# Side chains at the interface of a minibinder and RimI

The target was the ribosomal protein S18 acetylase RimI from Flavobacteriaceae.

Target sequence: MKVEITDFRENDRERLQQIYFEVRNTTFTWLPQDSIDITSFNKDTEGEYILVARAGKKIVGFASVWLQDGFLHHLYISNQYQRKGIGTMLLNKVIENADYDLTLKCLKQNDLGINFYLKSGWEAVSEGISNEGEYILFKYHISR

Starting minibinder sequence: NFSPENRQKNIDKLLELRDKKGELSLEEFIEEGAKILSVLSKLFGKGITEEEIKEKAKKYKDPLSAFKFFKAEYMDVNHL

Computed backbone of the complex, before any changes:
């Protein structure tokens, strides 16, 4: 399976909405089910820079970045394609394109996500509380 | 006070403010966002003042950017 990371295209939108809904609904089972709306993707990602992971014609994941603050808002992989290195490919492309240090917030209960970011070279710098739970703030230092 | 219902009510106000980006000036948008976020700060146990929030928001030059700032503290967690 060959995976390519590309920029977002408007034709991708419907599939990204599906991945957003599916991942939040099936992977993040601690979230209230009635708070997940398939159209929320558009409002949540407004103005963000989106990278898309493709396996041939099939979209299998995406990353969404608020470039102004260097904030990695989303890193979502379709359930069938998880644990196959696609998250690393997306993350590496985000880092490759970054001009400034990056941050992200990962829920404390998301042990897999925490381990993934630690192994990927991100530093746990602080903690916070969100409407979805307690989180760790991670920072990735860009060499100058 | 600190009830989940009160937290959600104020989160909903922030999301409603997002939908008003085209209706408010930047100054008005920041004023409204700072009021909502100061209440959320209390409900999440932090106590950040409206004045502190407005000071931090001064660097943002449009309502979308200011909204991203307001949302980031209590809502935007990365999901892998």
């Amino acid at each position: 399976m060959k995976v390519e990371i590309t920029d977002f295209r408007e034709n991708d939108r419907e599939r990204l909405q599906q991945i957003y809904f599916e991942v939040r609904n099936t992977t993040f089972t601690w979230l209230p089910q009635d708070s997940i709306d398939i159209t929320s993707f558009n409002k949540d990602t407004e103005g963000e820079y989106i990278l898309v992971a493709r396996a041939g014609k099939k979209i299998v994941g995406f990353a969404s970045v608020w470039l102004q603050d260097g904030f990695l808002h989303h890193l979502y992989i379709s359930n069938q394609y998880q644990r196959k290195g696609i998250g690393t490919m997306l993350l590496n492309k985000v880092i490759e394109n970054a001009d400034y240090d990056l941050t992200l917030k990962c829920l404390k209960q998301n042990d897999l996500g925490i381990n993934f970011y630690l192994k990927s070279g991100w530093e746990a710098v602080s903690e916070g509380i969100s409407n979805e739970g307690e989180y760790i703030l991670f920072k990735y230092h860009i060499s100058r | 006070n600190f009830s989940p219902e009160n937290r959600q009510k104020n989160i909903d106000k922030l999301l409603e403010l997002r939908d008003k980006k085209g209706e408010l000036s930047l100054e008005e948008f920041i004023e409204e966002g700072a009021k909502i976020l100061s209440v959320l700060s209390k409900l999440f146990g932090k106590g950040i003042t409206e004045e502190e929030i407005k000071e931090k928001a001064k660097k943002y030059k449009d309502p979308l950017s200011a909204f991203k700032f307001f949302k980031a503290e209590y809502m935007d967690v990365n999901h892998l």

All structures and outcomes were computed rather than measured, with each effect judged by comparing predicted interfaces.

## Helix 1 and the target's Asn131 loop

The first mutant carried arginine in place of the binder's Ile11, in helix 1, and the modelled interface deteriorated. Isoleucine had rested against the target's Asn131, whereas arginine only grazed that residue and Ser35. A compact, branched side chain probably fitted against this loop better than a long, flexible one that found no partner for its charge. The starting sequence remained the working design.

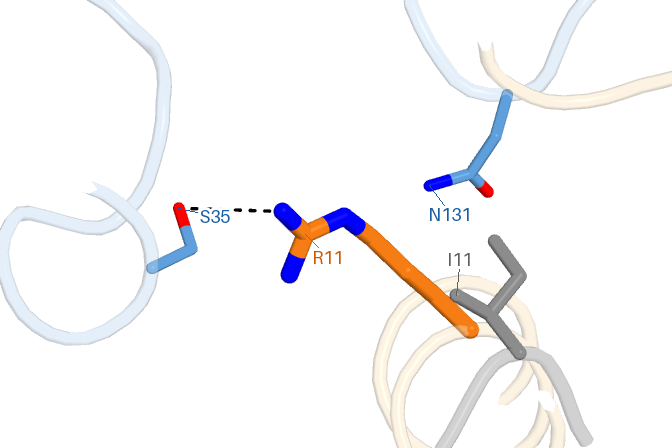
Arginine (orange) in place of Ile11 (gray), with the target's Ser35 and Asn131 in blue. In every panel, a dashed line is a polar contact in that particular model; the discussion ignores those that don't recur across predictions.

## The binding face of helix 4

With asparagine in place of the binder's Lys68, in helix 4, predicted binding was far weaker. Lysine had formed a salt bridge with the target's Glu48, hydrogen-bonded to the backbone of Asp44 and Glu46, and lain against Trp66. The mutant could not be placed reliably on the target, so its contacts were unknown. Asparagine presumably lacked both the reach and the charge for this acidic site.

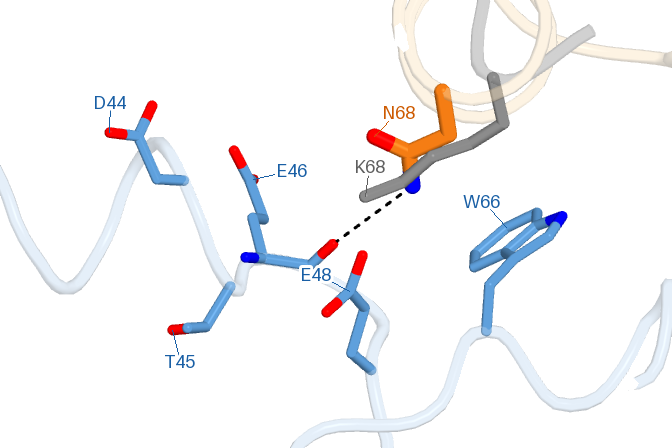
Asparagine in place of Lys68, with the target's Asp44, Glu46, Glu48 and Trp66.

Arginine in place of the binder's Ala72, a turn further along the helix, was favored by the calculation. Alanine had offered only a backbone hydrogen bond to the target's Lys105. Arginine preserved it, added a salt bridge to the target's Asp69 and settled against Phe71, while the binder's Tyr60 also gained a hydrogen bond to that aspartate. The longer side chain apparently reached an acidic and aromatic patch that alanine had left unused. Arg72 entered the working design.

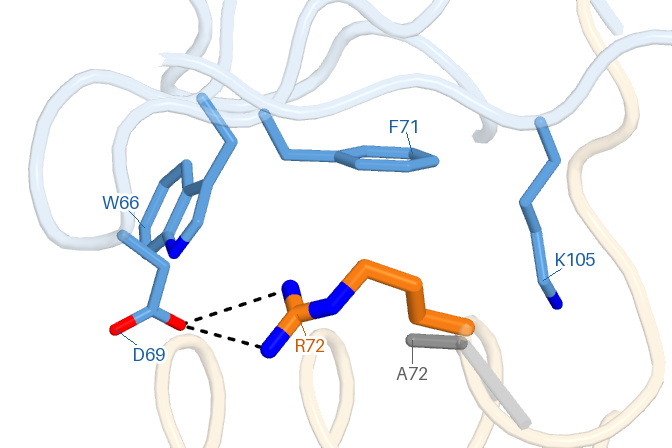
Arginine in place of Ala72, with the target's Trp66, Asp69, Phe71 and Lys105.

Tryptophan in place of the binder's Tyr74, at the end of helix 4, lowered predicted affinity. Both residues made the same backbone-to-backbone hydrogen bond with the target's Asn131, so the larger ring added no contact of its own. Nearby, the binder's Val77 lost a backbone hydrogen bond to the target's Glu132. The extra bulk may have shifted the binder's tail, although the contacts at position 74 did not explain the result.

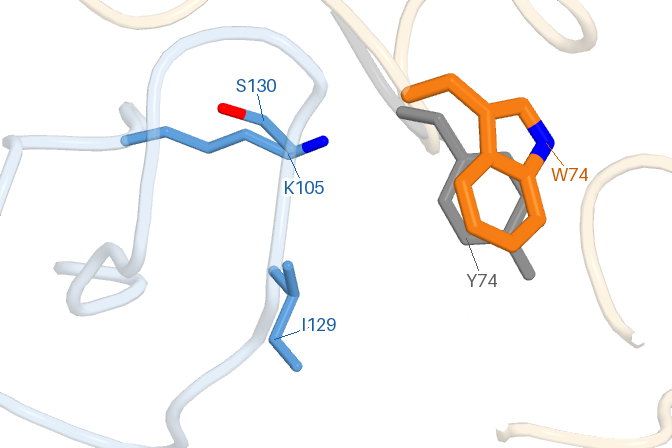
Tryptophan in place of Tyr74, with the target's Lys105, Ile129 and Ser130.

The next mutant had isoleucine in place of the binder's Lys68, and the modelled interface deteriorated sharply. Isoleucine still touched the target's Trp66, but the salt bridge to Glu48 and the hydrogen bonds to the Asp44 and Glu46 backbone disappeared. Salt bridges from the binder's Asp19 and Lys71 went too. Together with the asparagine result, this suggested that the site depended on lysine's charged tip, and that hydrophobic contact alone was insufficient.

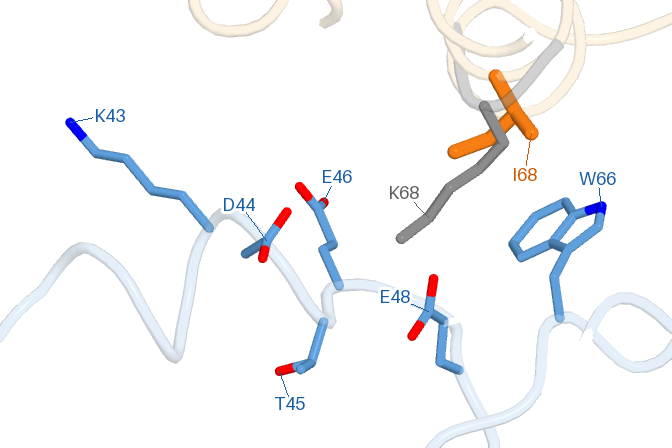
Isoleucine in place of Lys68, with the target's Asp44, Glu46, Glu48 and Trp66.

## Helix 2 and the loop before helix 4

Predicted binding was weaker with lysine in place of the binder's Phe44, in helix 2. The phenyl ring had covered the target's Ile129, Ser130 and Asn131. Lysine contacted only Ile129, though it also hydrogen-bonded to that residue's backbone. The new bond apparently did not make up for the loss of a broad, flat surface against the strand and its adjoining loop, and phenylalanine stayed.

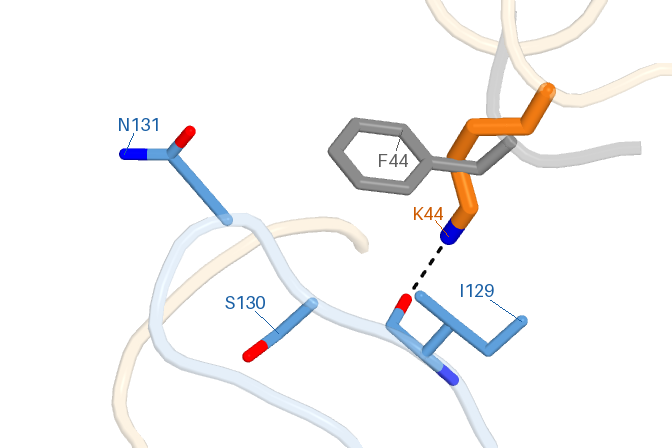
Lysine in place of Phe44, with the target's Ile129, Ser130 and Asn131.

Threonine in place of the binder's Asp62, in the loop before helix 4, improved the modelled interface. Neither residue made steady contact with the target, so direct interactions did not account for the gain. Elsewhere, the binder's Ser65 exchanged a hydrogen bond to the target's Gln68 for contact with Trp66, and the binder's Glu73 gained hydrogen bonds to the target's Tyr135. An altered loop conformation, or less negative charge facing an acidic target surface, might have contributed. Thr62 was carried forward alongside Arg72.

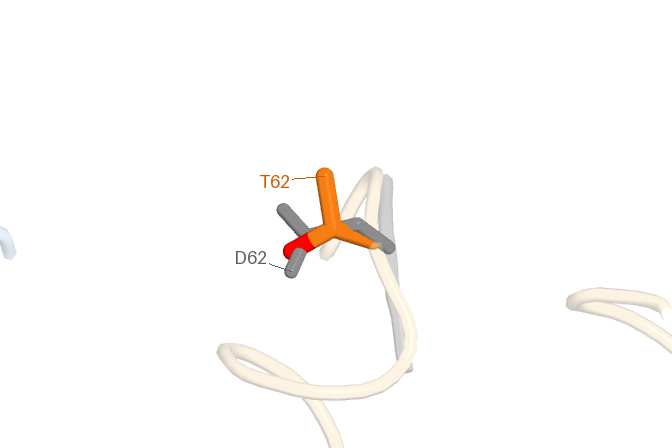
Threonine in place of Asp62, with no target residue near enough to be drawn.

## Helix 4 and the C-terminal tail

Lysine in place of the binder's Arg72 was strongly disfavored by the calculation. It retained the salt bridge to the target's Asp69, the contact with Phe71 and the backbone hydrogen bond to Lys105, so the local contacts did not explain so large an effect. Further away, the binder's Leu64 lost touch with the target's Trp66, and the binder's Glu73 lost its bonds to the target's Tyr135. Arginine's flat guanidinium group may have supported a geometry that lysine could not, despite their equal charge.

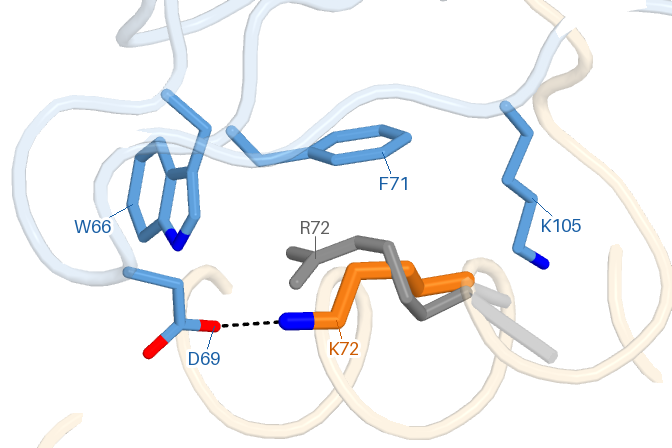
Lysine in place of Arg72, with the target's Trp66, Asp69, Phe71 and Lys105.

Isoleucine in place of Leu80, the binder's C-terminal residue, left predicted affinity essentially unchanged. Each isomer nestled among the target's Leu75, Phe116 and Tyr117 and made a backbone hydrogen bond to Asn110. This hydrophobic pocket seemed indifferent to where the side chain branched, at least when size and chemistry were preserved. The working design kept leucine.

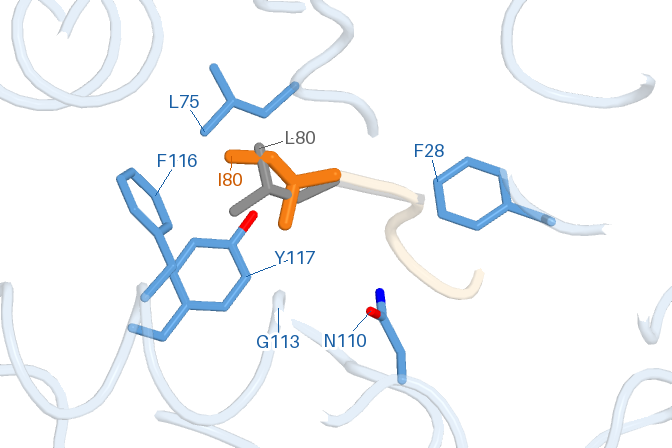
Isoleucine in place of Leu80, with the target's Leu75, Asn110, Phe116 and Tyr117.

With tryptophan in place of Asp76, in the binder's tail, predicted affinity was much lower. Aspartate had lain against the target's Phe71 and His73 and hydrogen-bonded to the histidine, despite sitting near the like charge of the target's Asp44. Tryptophan kept only the contact with Phe71, and the binder's neighboring Met75 lost its backbone hydrogen bond to the target's Lys105. Any relief of charge repulsion was probably outweighed by the poor fit of a bulky ring.

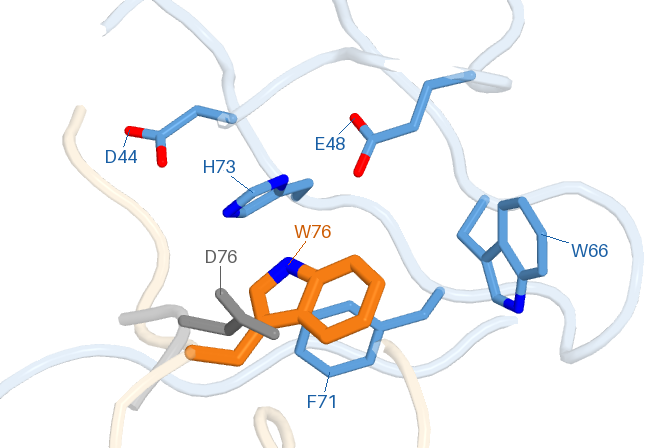
Tryptophan in place of Asp76, with the target's Asp44, Phe71 and His73.

The modelled interface deteriorated greatly with tryptophan in place of the binder's Leu64, early in helix 4. Leucine had fitted against the target's Glu46 and Trp66. Tryptophan stayed beside Glu46 and hydrogen-bonded to its backbone but lost Trp66. In the binder's helix 1, Asp19 and Lys21 lost their respective salt bridges to the target's Lys43 and Glu46. The large indole may have pushed this part of the interface out of alignment.

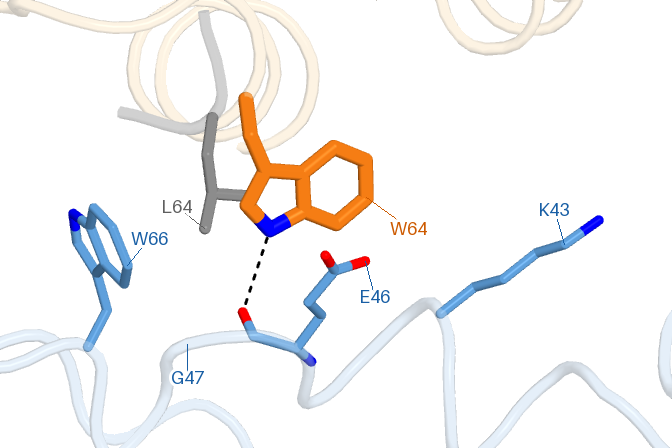
Tryptophan in place of Leu64, with the target's Lys43, Glu46, Gly47 and Trp66.

Alanine in place of His79, in the binder's tail, strengthened predicted binding. Histidine had hydrogen-bonded to the target's Arg24 and Glu132 and touched Phe28 and Tyr76. Alanine gave up those bonds, kept the aromatic neighbors and added contact with the target's Thr27, while the backbone of the binder's Asp76 picked up a bond to the target's Glu132. A small nonpolar group perhaps let the tail seat more comfortably, even though the binder's Glu73 lost its hydrogen bonds to the target. Ala79 joined the working design.

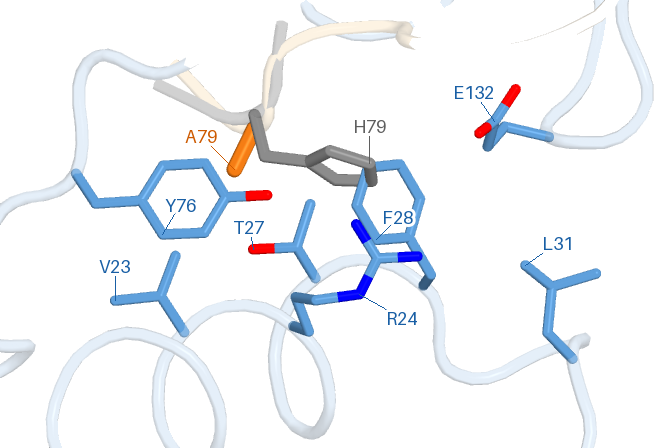
Alanine in place of His79, with the target's Arg24, Thr27, Phe28, Tyr76 and Glu132.

The calculation heavily disfavored methionine in place of the binder's Glu73, in helix 4. In the working design, glutamate only brushed the target's Lys105, and the mutant yielded no trustworthy binding arrangement, so the contacts left the result unexplained. Glutamate had bonded to the target's Tyr135 in some earlier models, and it may have contributed through such intermittent bonds, through its charge or through the binder's own structure.

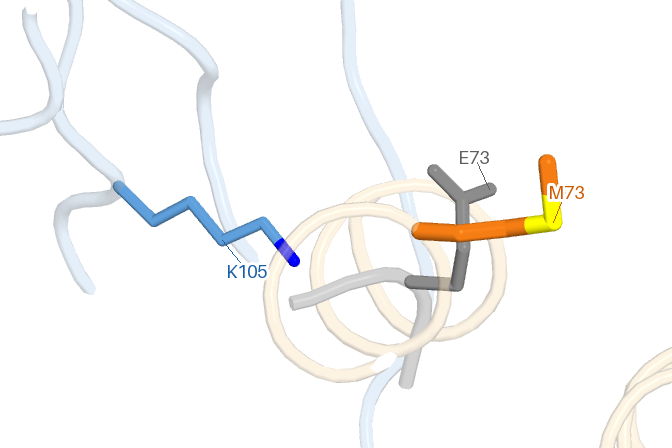
Methionine in place of Glu73, overlaid on the working design's pose, with the target's Lys105.

Histidine in place of the binder's Asp76 made predicted binding much weaker. It still met the target's Phe71 and hydrogen-bonded to His73, but the backbone bond to Glu132 vanished. Along the binder's tail, Met75, Asn78 and Ala79 also lost contacts. Since tryptophan had fared poorly here too, a bond to the target's His73 seemed only part of the requirement, with aspartate's small size or negative charge probably helping to position the tail.

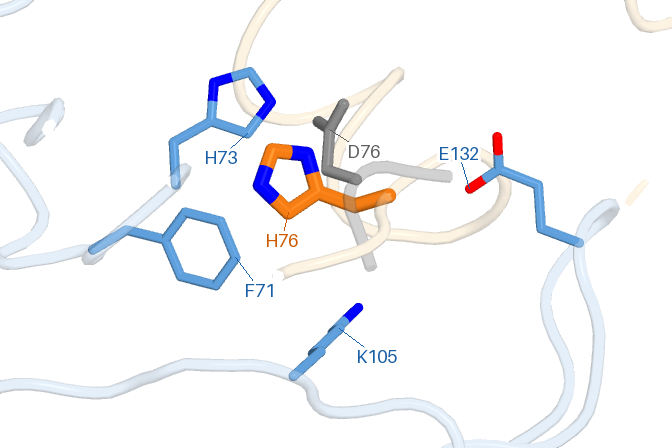
Histidine in place of Asp76, with the target's Phe71, His73, Lys105 and Glu132.

Predicted affinity fell with aspartate in place of the binder's Ala79. Aspartate hydrogen-bonded to the target's Thr27 but lost alanine's contacts with Phe28 and Tyr76. A carboxylate is costly to strip of water, which may have made it a poor match for these aromatic residues. As with histidine at this position, a polar side chain capable of hydrogen bonding did less well than a methyl group.

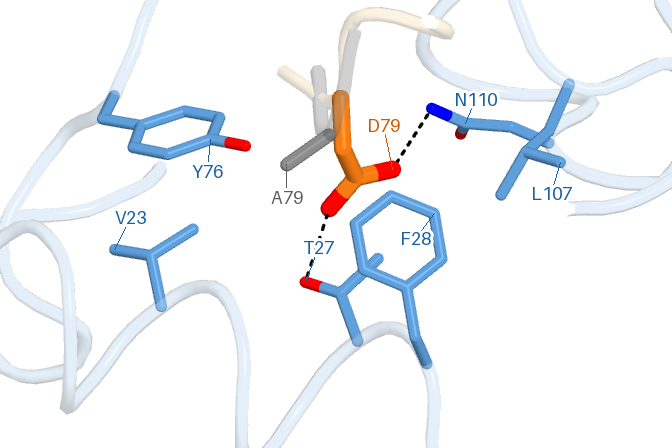
Aspartate in place of Ala79, with the target's Thr27, Phe28 and Tyr76.

Glutamate in place of the binder's Lys68, back in helix 4, was strongly disfavored by the calculation. No dependable model of the complex emerged. Lysine had engaged the target's Glu48, Trp66 and the backbone of Asp44 and Glu46, so reversing its charge would be expected to turn attraction into repulsion. This agreed with the asparagine and isoleucine mutants, both of which also lacked a long, positive side chain.

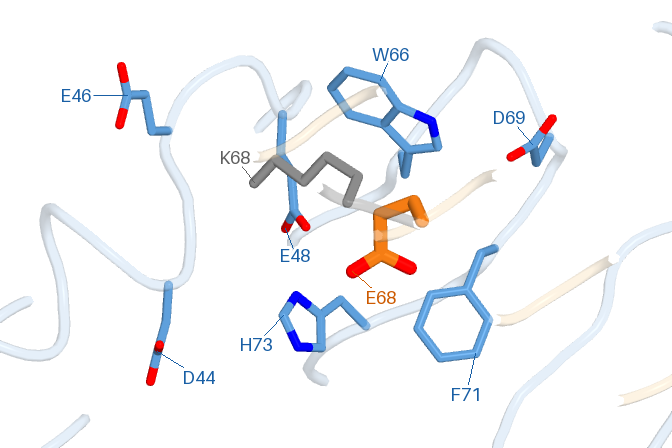
Glutamate in place of Lys68, with the target's Asp44, Glu46, Glu48 and Trp66.

## The whole interface

The best design combined three substitutions: threonine in place of Asp62, arginine in place of Ala72 and alanine in place of His79. Its interface was modelled with confidence, and its predicted binding was far stronger than that of the starting design.

Final sequence: NFSPENRQKNIDKLLELRDKKGELSLEEFIEEGAKILSVLSKLFGKGITEEEIKEKAKKYKTPLSAFKFFKREYMDVNAL

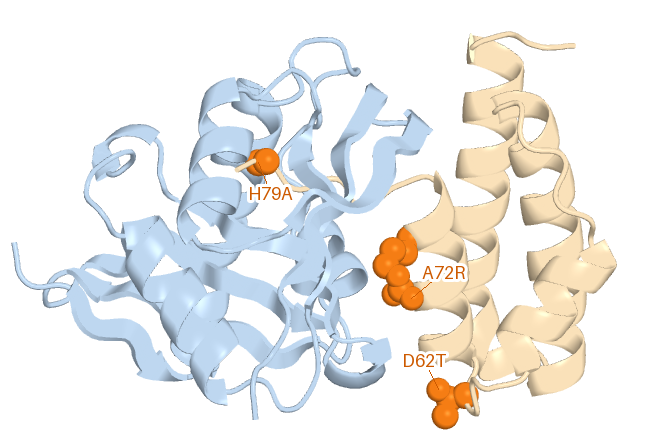
The final complex, with the target in pale blue, the binder in pale orange and the substituted Thr62, Arg72 and Ala79 as orange spheres.

The predictions favored a binder that gripped RimI mainly through helix 4 and the tail. On the helix, they preferred lysine at 68 for the acidic site around the target's Glu48, and arginine specifically at 72 for the target's Asp69 and Phe71. In the tail, they preferred aspartate at 76 beside the target's His73, a small nonpolar residue at 79, and either leucine or isoleucine in the pocket at 80. The binder's Ile11, Phe44 and Leu64 supplied supporting hydrophobic contact, while Thr62 and Glu73 were favored despite making little or none of their own.

The calculations argued against removing or reversing the charge at binder position 68, shortening arginine to lysine at 72, putting methionine at 73, introducing tryptophan at 64 or 74, and placing a ring at 76. They also disfavored the charged replacements tried at 11, 44 and 79. Where a substitution gained a hydrogen bond at the expense of close nonpolar contact, as at 44, 64 and 79, the predictions favored keeping the nonpolar fit.